User: The target is holo-[acyl-carrier-protein] synthase from Bacilli, and the binder is a nanobody.
Target sequence: MIIGTGIDIVELSRIEKLMLKNERFEKKILTKTEYSKFLTLGNKRKVEYLAGRFSAKEAFVKAVGTGIGKSYSWHDIEILNDSSGKPYIKKKVNEQIHLSISHSQFYVVSQVIIERLSS
Starting nanobody sequence: EVKLVESGGGLVQPGGSLRLSCAASGSIYGLFDMGWYRQTPGKQRDLVADISSDGIIDYGDSVKGRFTISRDNTKNTVYLQMNSLKPEDTAVYYCYGLTYELEEYWGQGTQVTVSS

A model of the two together, with the target as the first chain:
Amino acid sequence: MIIGTGIDIVELSRIEKLMLKNERFEKKILTKTEYSKFLTLGNKRKVEYLAGRFSAKEAFVKAVGTGIGKSYSWHDIEILNDSSGKPYIKKKVNEQIHLSISHSQFYVVSQVIIERLSS
Amino acid sequence: EVKLVESGGGLVQPGGSLRLSCAASGSIYGLFDMGWYRQTPGKQRDLVADISSDGIIDYGDSVKGRFTISRDNTKNTVYLQMNSLKPEDTAVYYCYGLTYELEEYWGQGTQVTVSS
Repeated sequence: MIIGTGIDIVELSRIEKLMLKNERFEKKILTKTEYSKFLTLGNKRKVEYLAGRFSAKEAFVKAVGTGIGKSYSWHDIEILNDSSGKPYIKKKVNEQIHLSISHSQFYVVSQVIIERLSS
Repeated sequence: EVKLVESGGGLVQPGGSLRLSCAASGSIYGLFDMGWYRQTPGKQRDLVADISSDGIIDYGDSVKGRFTISRDNTKNTVYLQMNSLKPEDTAVYYCYGLTYELEEYWGQGTQVTVSS
């Protein structure tokens, strides 16, 4: 049974401008594990990666039904990749969490679905 | 709507100190990032210092070691302690806030003048 959904869209240019304005912006969003991966990426992919992680975290808190800062900080939500490279949210709730991240030239979109598997 | 209210600006002699404060209202969850930028006539706003809700701090190169930023999340207030002030620190100082939705807000600015 689906008990929550969340979607978030973010402009890549907005993320890039904030990265240039603030040297530590990415560390404010990314966990240690995420930041280690971020450092291995080329500059264009760094912007896409950060935007993807940000939008995924926003989509998650929308699906839970609380805003970030009340029940979660950015560092409480961690997105990892499986062996095939598919992103997923490290479990923080008892329910099943489904994540999808897509991007174009200008935007990143993330969707989160939370479902309860049994009653 | 987020509103930022600065206080503590003024005139001070070289080598002196000032303490700025900025209180945020209109955000139920507080702000992700708070800080200070400064602007002299004809130039862009430059970062002075900012601090995230998790305590990650960034300073502009020209103020490192002289300025200290701090934050009280329970009061949604950011403070800037400015020591060893120089004439080149003369500027309008703007409080800056960034929401968790990445919306930017600016205060009205407070004048800091360092002159003998």
Where does the nanobody sit, and what holds it there?

Model: It sits mainly on target helices, around Arg14, Ile15, Leu18, Lys21, Arg24, Phe25, Lys28, Phe54 and Glu58, with Trp74 nearby. The site mixes greasy surface with several positive charges. In the first loop (CDR1), binder Phe32 lies against target Phe25, Lys28, Ile29 and Trp74, while binder Asp33 pairs with target Lys28. In CDR2, binder Asp50 also pairs with Lys28. In CDR3, binder Leu102 nestles among target Arg14, Leu18, Phe25 and Phe54. Numbering runs sequentially along each chain, not by an antibody scheme. Everything here, structures and binding changes alike, comes from a computational model judging predicted interfaces, not from measurement.

User: The first candidate carries p.Tyr29Leu in CDR1 and p.Leu102Ile in CDR3. How does it compare with the starting design?

Model: The pair is predicted to be harmful, so the starting design remains the incumbent. Before the change, binder Tyr29 rests on target Lys70, and Leu102 fills the greasy spot by target Leu18 and Phe54. The model finds no reliable placement for the variant, so its new contacts can't be read. Isoleucine is as nonpolar as leucine but branches differently, so shape may matter at 102, though the two mutations can't be separated.

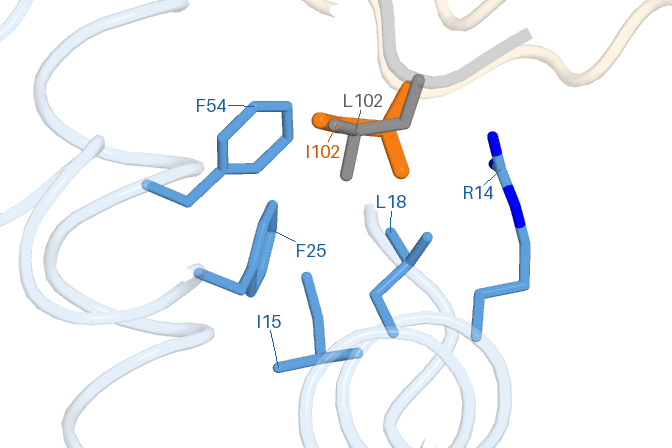
Close-up of p.Leu102Ile near target Arg14, Ile15, Leu18, Phe25 and Phe54, with the old side chain gray, the new one orange and the target's residues blue. Here and below, any dashes link polar atoms that lie close in one sampled model; the description keeps to bonds found in a majority of the models.

User: Next, three mutations on the incumbent: p.Asp58Gly in CDR2, with p.Glu101Arg and p.Leu102Phe in CDR3. What happens?

Model: The modelled interface deteriorates badly, and the incumbent stays. Binder Asp58 starts out touching target Arg24 and bonding to the backbone of target Glu23, whose like charge is close by. Binder Glu101 uses its own backbone to bond target Arg14. Again the variant has no dependable predicted placement. Glycine removes an acid beside Arg24, and arginine brings a positive charge towards Arg14; either could hurt, but so could the phenylalanine.

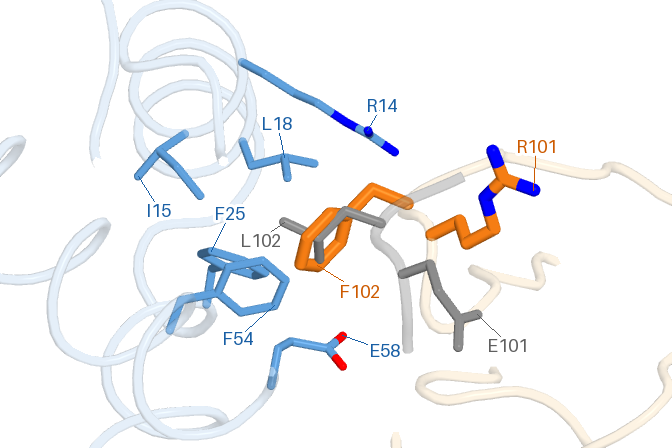
Close-up of p.Leu102Phe and p.Glu101Arg near target Arg14, Ile15, Leu18, Phe25, Phe54 and Glu58.

User: What if p.Leu102Phe is made alone on the incumbent?

Model: Predicted binding is far weaker, and the incumbent is unchanged. This isolates the position: phenylalanine at 102 is enough for a large predicted loss by itself. Leucine touches target Arg14, Leu18, Phe25 and Phe54, whereas the variant can't be placed with confidence. Phenylalanine is greasy too, so the likely problem is its larger, flat shape rather than its polarity.

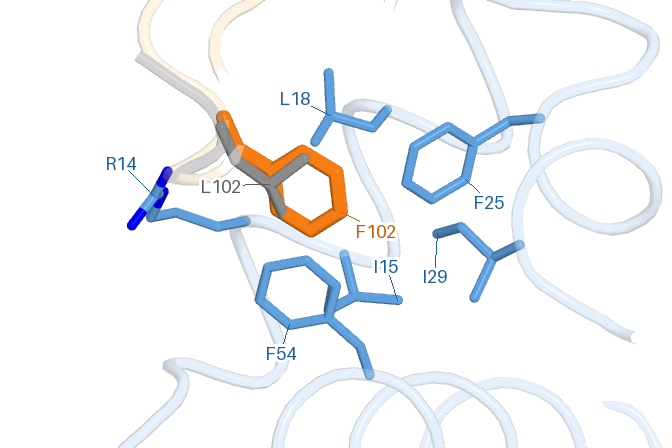
Close-up of p.Leu102Phe near target Arg14, Ile15, Leu18, Phe25, Ile29 and Phe54.

User: The next candidate puts p.Phe32Tyr and p.Asp33Tyr in CDR1 and p.Ser52Trp in CDR2. How does it fare?

Model: This combination is predicted to be very harmful, and the incumbent holds. It replaces Phe32, which covers target Phe25, Lys28, Ile29 and Trp74; Asp33, which pairs with target Lys28 and hydrogen-bonds target Asn22; and the small Ser52, which sits against Lys28. No trustworthy arrangement emerges for the variant. Three larger side chains arriving together may crowd the surface, but no single one can be blamed.

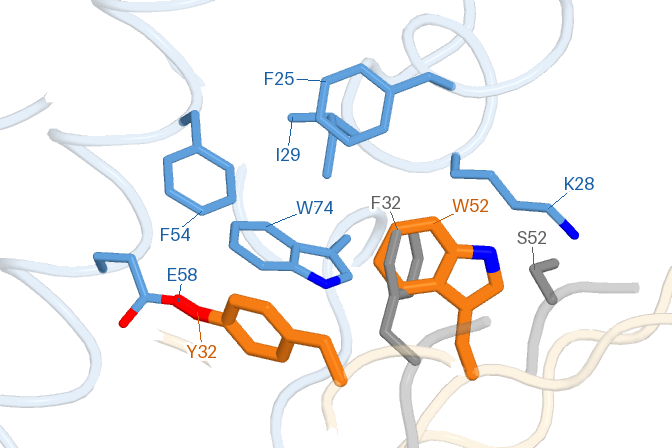
Close-up of p.Phe32Tyr and p.Ser52Trp near target Phe25, Lys28, Ile29, Phe54, Glu58 and Trp74.

User: Now two acids in CDR2 are lengthened on the incumbent: p.Asp50Glu and p.Asp58Glu. Does that matter?

Model: Together they look harmless, with predicted binding about the same, so the incumbent is kept without them. Glu50 retains Asp50's hydrogen bond to target Asn22 and its salt bridge with target Lys28. Glu58 gives up the bond to the backbone of target Glu23 but gains a salt bridge with target Arg24. Keeping the negative charge at both positions probably explains the small effect.

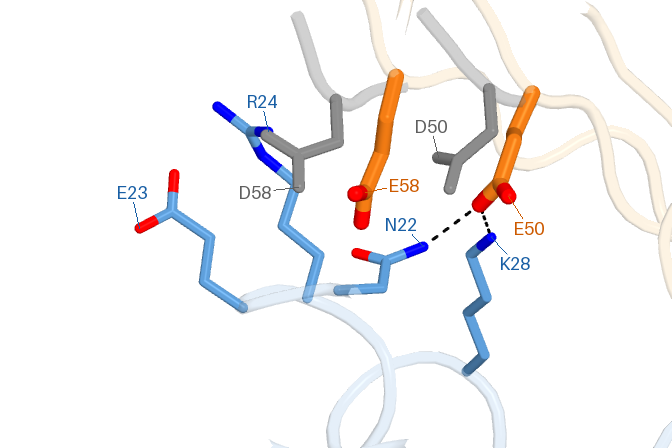
Close-up of p.Asp58Glu and p.Asp50Glu near target Asn22, Glu23, Arg24 and Lys28.

User: A single mutation in CDR1 follows, p.Asp33Leu. What does it do?

Model: The modelled interface improves, and this candidate becomes the incumbent, so Leu33 is carried forward. The old aspartate has a hydrogen bond to target Asn22 and a salt bridge with target Lys28; leucine keeps only the packing against Lys28. Elsewhere, binder Asp58 now forms salt bridges with target Arg24 and Lys28, and binder Tyr37 bonds to the backbone of target Lys21. A nonpolar side chain may simply suit position 33 better, with nearby acids still serving Lys28.

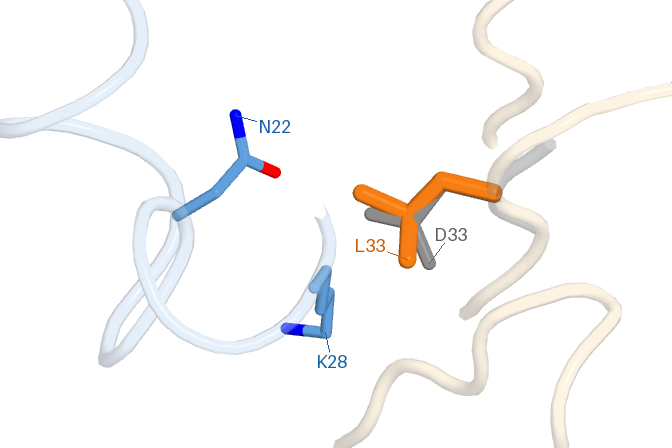
Close-up of p.Asp33Leu near target Asn22 and Lys28.

User: On the Leu33 incumbent, consider p.Asp54Gly in CDR2. What is the prediction?

Model: Predicted binding is weaker, so the incumbent keeps Asp54. That aspartate hydrogen-bonds target His75. Glycine has no side chain to do so, and its backbone bonds target Glu58 instead, in a shifted overall pose. Losing a polar, charged group is a plausible reason for the decline, though the shift makes it hard to trace the cost to one contact.

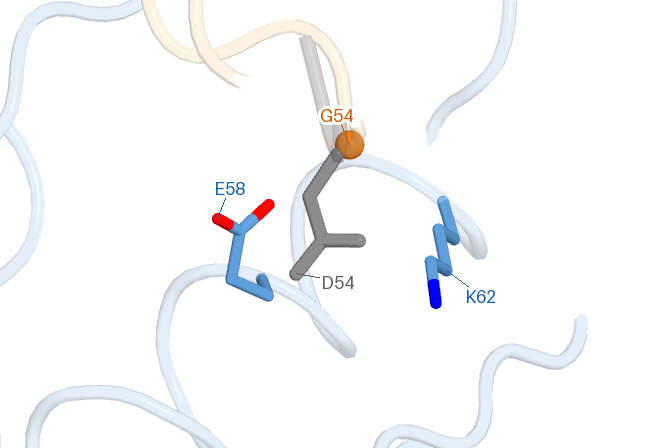
Close-up of p.Asp54Gly near target Glu58 and Lys62, with the old binder laid onto the new pose.

User: Two neighbouring CDR1 mutations come next, p.Ile28Leu and p.Tyr29Ser. What changes?

Model: The pair is predicted to be helpful, and both mutations join Leu33 in the new incumbent. Position 28 has no steady target contact before or after, and Ser29 drops the touch on target Lys70 that Tyr29 had. The gains lie elsewhere: binder Phe32 reaches target Phe54, Asp54 bonds to the backbone of target Trp74, and Tyr100 meets target Glu58. Binder Tyr37's bond to Lys21 and Asp58's salt bridge with Lys28 are lost. The direct contacts don't explain the improvement, nor show which mutation matters.

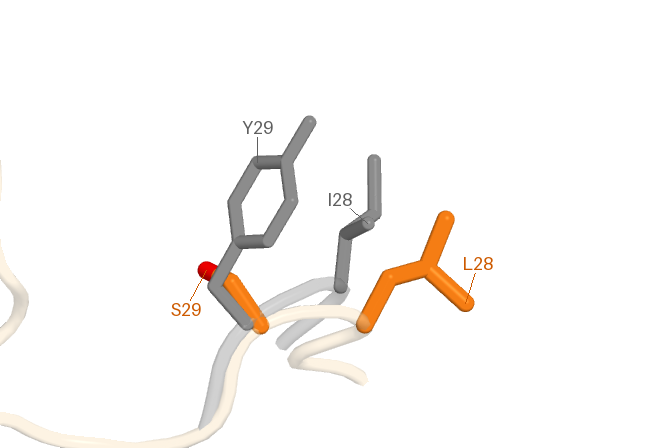
Close-up of p.Tyr29Ser and p.Ile28Leu, with the old binder laid onto the new pose and no target residue close enough to be drawn.

User: The incumbent is then given p.Phe32Leu in CDR1, p.Ile56Leu in CDR2 and p.Glu101Ser in CDR3. How does that turn out?

Model: The modelled interface deteriorates, and none of the three is kept. Leu32 holds on to target Trp74 but loses the contacts Phe32 makes with target Lys28, Ile29 and Phe54. Leu56 touches target Lys28 and His75 just as Ile56 does. Ser101 loses the backbone bond to target Arg14. Phenylalanine's larger aromatic surface may be missed at 32, but the change at 101 could contribute as well.

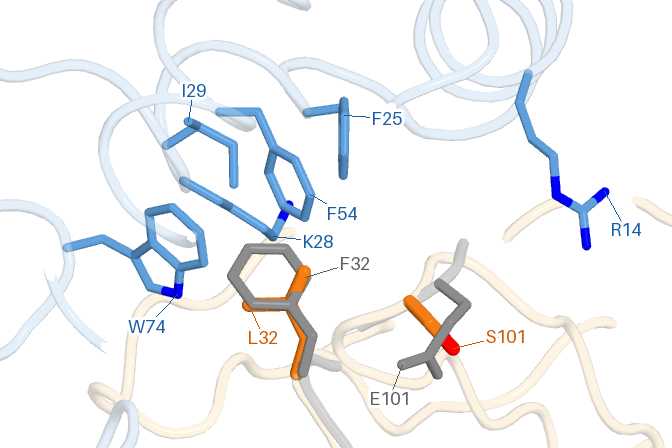
Close-up of p.Phe32Leu and p.Glu101Ser near target Arg14, Phe25, Lys28, Ile29, Phe54 and Trp74.

User: Three more mutations are tried on the incumbent: p.Leu31Phe in CDR1, p.Ile56Gly in CDR2 and p.Tyr100His in CDR3. What is the outcome?

Model: Predicted binding is stronger, and all three enter the incumbent. Phe31, like Leu31, has no steady target contact. Gly56 abandons target Lys28 and His75. His100 leaves target Trp74 but adds a hydrogen bond to target Glu58, which it still touches. Around them, binder Asp58 regains its salt bridge with Lys28, Asp61 forms one with target Arg24, and the backbone of binder Tyr59 bonds Arg24. The polar partner for Glu58 may help, but this candidate alone can't divide the credit.

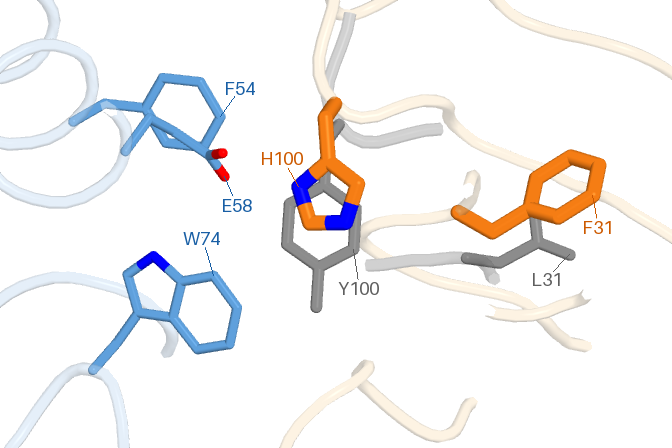
Close-up of p.Tyr100His and p.Leu31Phe near target Phe54, Glu58 and Trp74.

User: From that incumbent, the next candidate has p.Leu33Ser in CDR1 with p.Asp54Glu and p.Asp58Arg in CDR2. Where does it land?

Model: It is predicted to be strongly harmful, and the incumbent stands. Ser33 trades packing on target Lys28 for a hydrogen bond to it. Glu54 still touches target Ser73 but loses Asp54's hydrogen bonds to Ser73 and to the backbone of Trp74. Arg58 replaces salt bridges to target Arg24 and Lys28 with a like charge near Lys28, though it gains a bond to target Asn22. That charge reversal is a likely contributor, without being isolated as the cause.

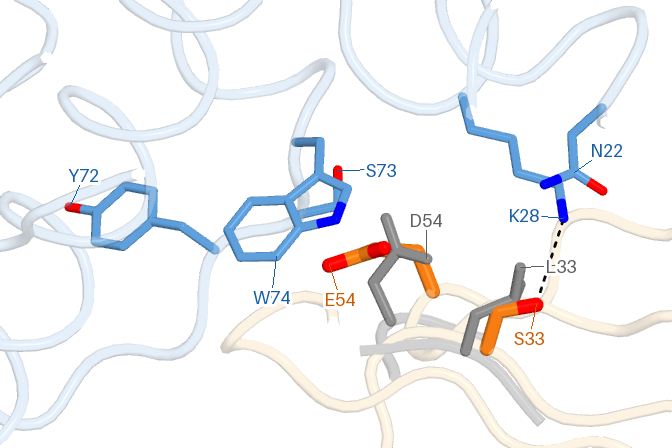
Close-up of p.Asp54Glu and p.Leu33Ser near target Asn22, Lys28, Tyr72, Ser73 and Trp74.

User: What about p.Glu103Arg alone, in CDR3?

Model: It appears harmless: predicted binding barely moves, and the incumbent keeps Glu103. The glutamate has a salt bridge with target Arg14, while the arginine packs against that residue despite the matching charge. On charge alone a loss would be expected, so the contacts don't fully account for the result. The model seems to place little weight on this position.

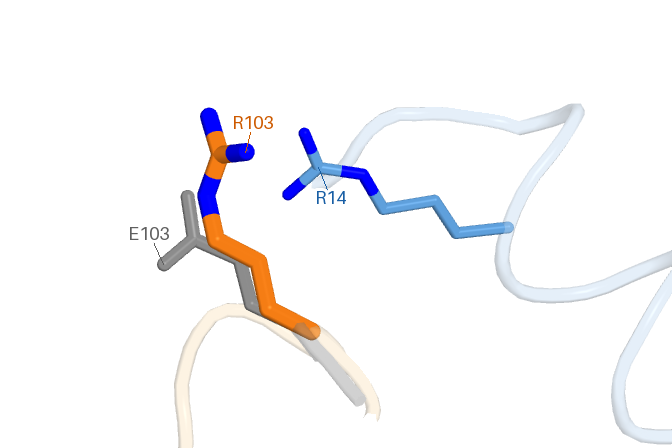
Close-up of p.Glu103Arg near target Arg14.

User: Position 100 is revisited with a single mutation, p.His100Phe. What does the model say?

Model: Predicted binding is weaker, so His100 stays in the incumbent. Phenylalanine still packs on target Glu58 and adds target Trp74, but it can't make histidine's hydrogen bond to Glu58. Being the only mutation, it shows that the model prefers histidine to phenylalanine here. A polar partner for the acidic Glu58 is the likely reason.

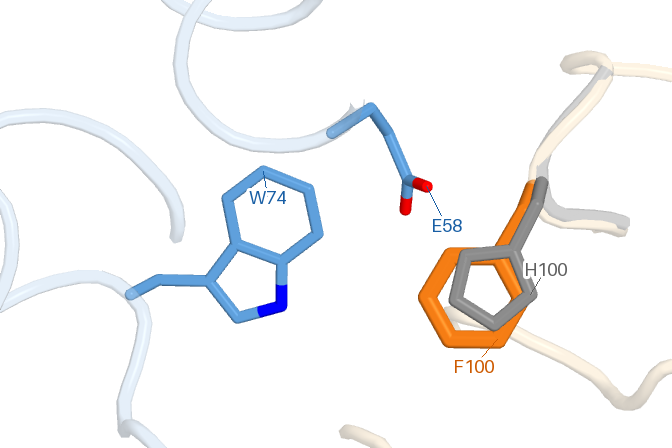
Close-up of p.His100Phe near target Glu58 and Trp74.

User: Next come p.Phe32Tyr in CDR1, p.Asp50Leu in CDR2 and p.Leu102Glu in CDR3, together on the incumbent. What follows?

Model: The modelled interface deteriorates severely, leaving the incumbent in place. Phe32 normally covers target Ile29, Phe54 and Trp74, Asp50 pairs with target Lys28, and Leu102 sits among target Arg14, Ile15, Leu18 and Phe54. The variant has no reliable pose to compare. Putting a charge at 102, among mostly greasy neighbours, is a likely problem, but the loss of Asp50's charge may also count.

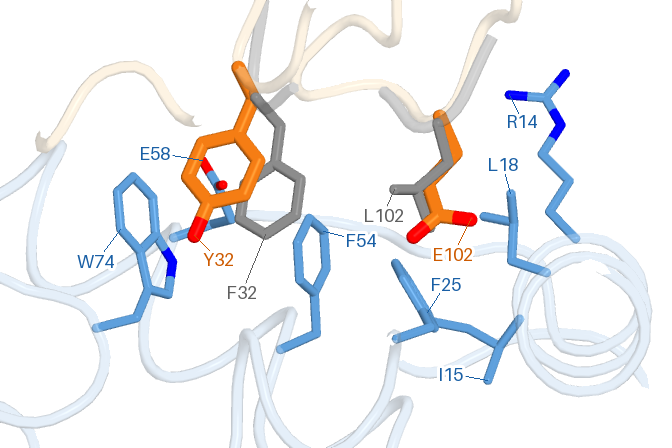
Close-up of p.Leu102Glu and p.Phe32Tyr near target Arg14, Ile15, Leu18, Phe25, Phe54, Glu58 and Trp74, with the variant laid onto the earlier design's pose.

User: Three conservative-looking CDR3 mutations follow: p.Leu98Phe, p.Glu101Asp and p.Leu102Ile. How do they do?

Model: Predicted binding is far weaker, and the incumbent is retained. Yet the contacts hardly change: position 98 still meets target Leu18, the backbone at 101 still bonds target Arg14, and Ile102 touches the same four target residues as Leu102. Binder Phe32 even gains target Phe25. The contact list therefore doesn't explain the drop. Subtle differences in fit are possible, but they remain a guess.

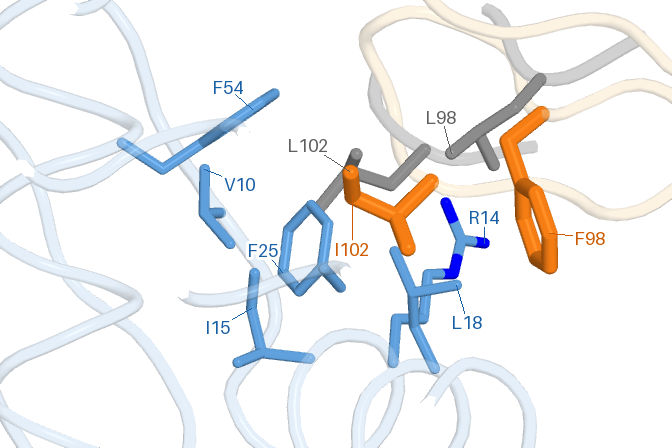
Close-up of p.Leu102Ile and p.Leu98Phe near target Val10, Arg14, Ile15, Leu18, Phe25 and Phe54.

User: The next candidate combines p.Asp54Ile and p.Asp58Asn in CDR2 with p.Leu98Gln in CDR3. What is predicted?

Model: A large loss: the set is predicted to be very harmful, and the incumbent remains. Asp54 bonds target Ser73 and the backbone of Trp74, Asp58 has salt bridges with target Arg24 and Lys28, and Leu98 rests on target Leu18. The variant's pose is too uncertain to show what replaces them. Two negative charges disappear near a positive patch, which probably matters, but the mutations aren't tested separately.

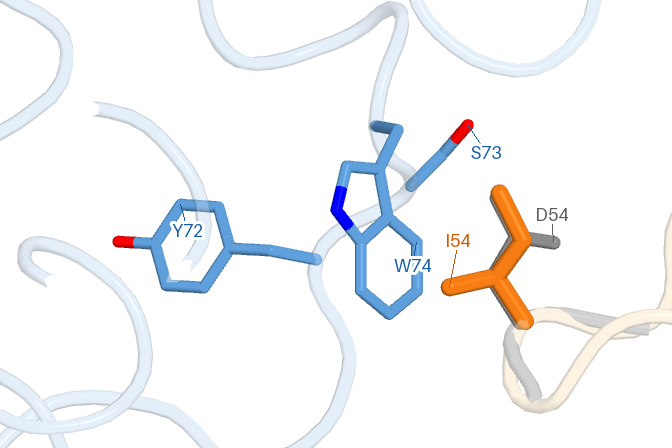
Close-up of p.Asp54Ile near target Tyr72, Ser73 and Trp74, with the variant laid onto the earlier design's pose.

User: And p.Glu103Tyr, alone on the incumbent?

Model: The change is neutral in the model, so the incumbent carries on with Glu103. Tyrosine swaps the salt bridge with target Arg14 for a hydrogen bond and packing on the same residue. Binder Asp61 loses its salt bridge with target Arg24, without a visible penalty. Acidic, basic and aromatic side chains all seem tolerated at 103.

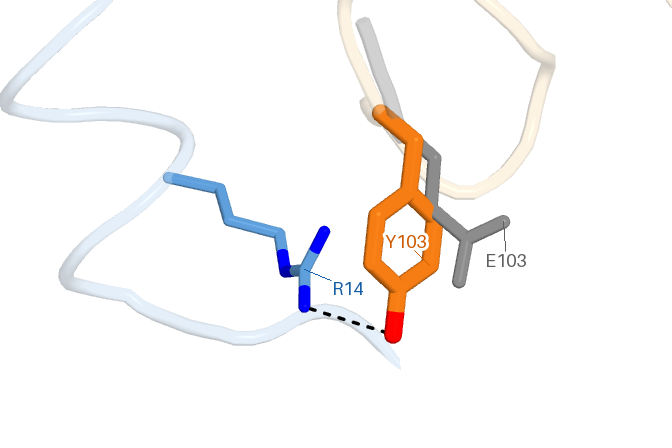
Close-up of p.Glu103Tyr near target Arg14.

User: Which design finishes best, and what does it contain?

Model: The last incumbent does, and its predicted binding is far stronger than the starting design's. It carries p.Ile28Leu, p.Tyr29Ser, p.Leu31Phe, p.Asp33Leu, p.Ile56Gly and p.Tyr100His. The model has only moderate confidence in its interface, and whether it really binds is unknown.
Final nanobody sequence: EVKLVESGGGLVQPGGSLRLSCAASGSLSGFFLMGWYRQTPGKQRDLVADISSDGGIDYGDSVKGRFTISRDNTKNTVYLQMNSLKPEDTAVYYCYGLTHELEEYWGQGTQVTVSS

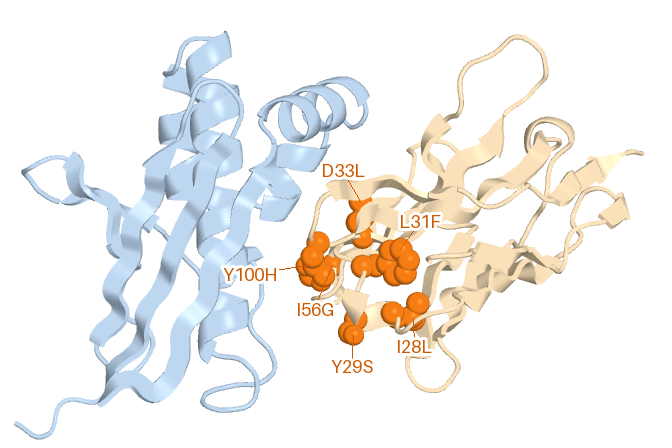
The whole final complex, with the target pale blue, the binder pale orange, and the side chains that differ from the start shown as orange spheres.

User: So what does this target want from a binder?

Model: The predictions favor a greasy anchor flanked by negative charge. Leucine at 102 is the clearest anchor, beside target Ile15, Leu18 and Phe54: phenylalanine alone is very costly, and every candidate with isoleucine or glutamate there also loses. Phenylalanine at 32 looks worth keeping against target Ile29, Phe54 and Trp74, although leucine and tyrosine are tested there only in combinations. Leucine at 98 has the same kind of tentative support.

Target Arg24 and Lys28 call for acids at binder positions 50 and 58. Aspartate and glutamate both seem acceptable, while candidates that remove or reverse these charges do badly, always alongside other mutations. Aspartate at 54 is favored for its bonds near target Trp74: glycine alone is worse, and glutamate and isoleucine appear only in losing combinations.

More charge isn't always better, since leucine beats aspartate at 33 in a direct test. At 100, histidine suits target Glu58 better than phenylalanine does; its edge over tyrosine is less certain, because that swap comes with two others. Position 103 is forgiving. Positions 28, 29, 31 and 56 have few or no direct contacts in the final model, and their mutations help only as part of groups, so their separate value is open.

What the predictions advise against is reshaping the side chain at 102, stripping acids from the surface facing Arg24 and Lys28, and trusting a contact list alone, since one candidate keeps nearly all its contacts and still falls far behind.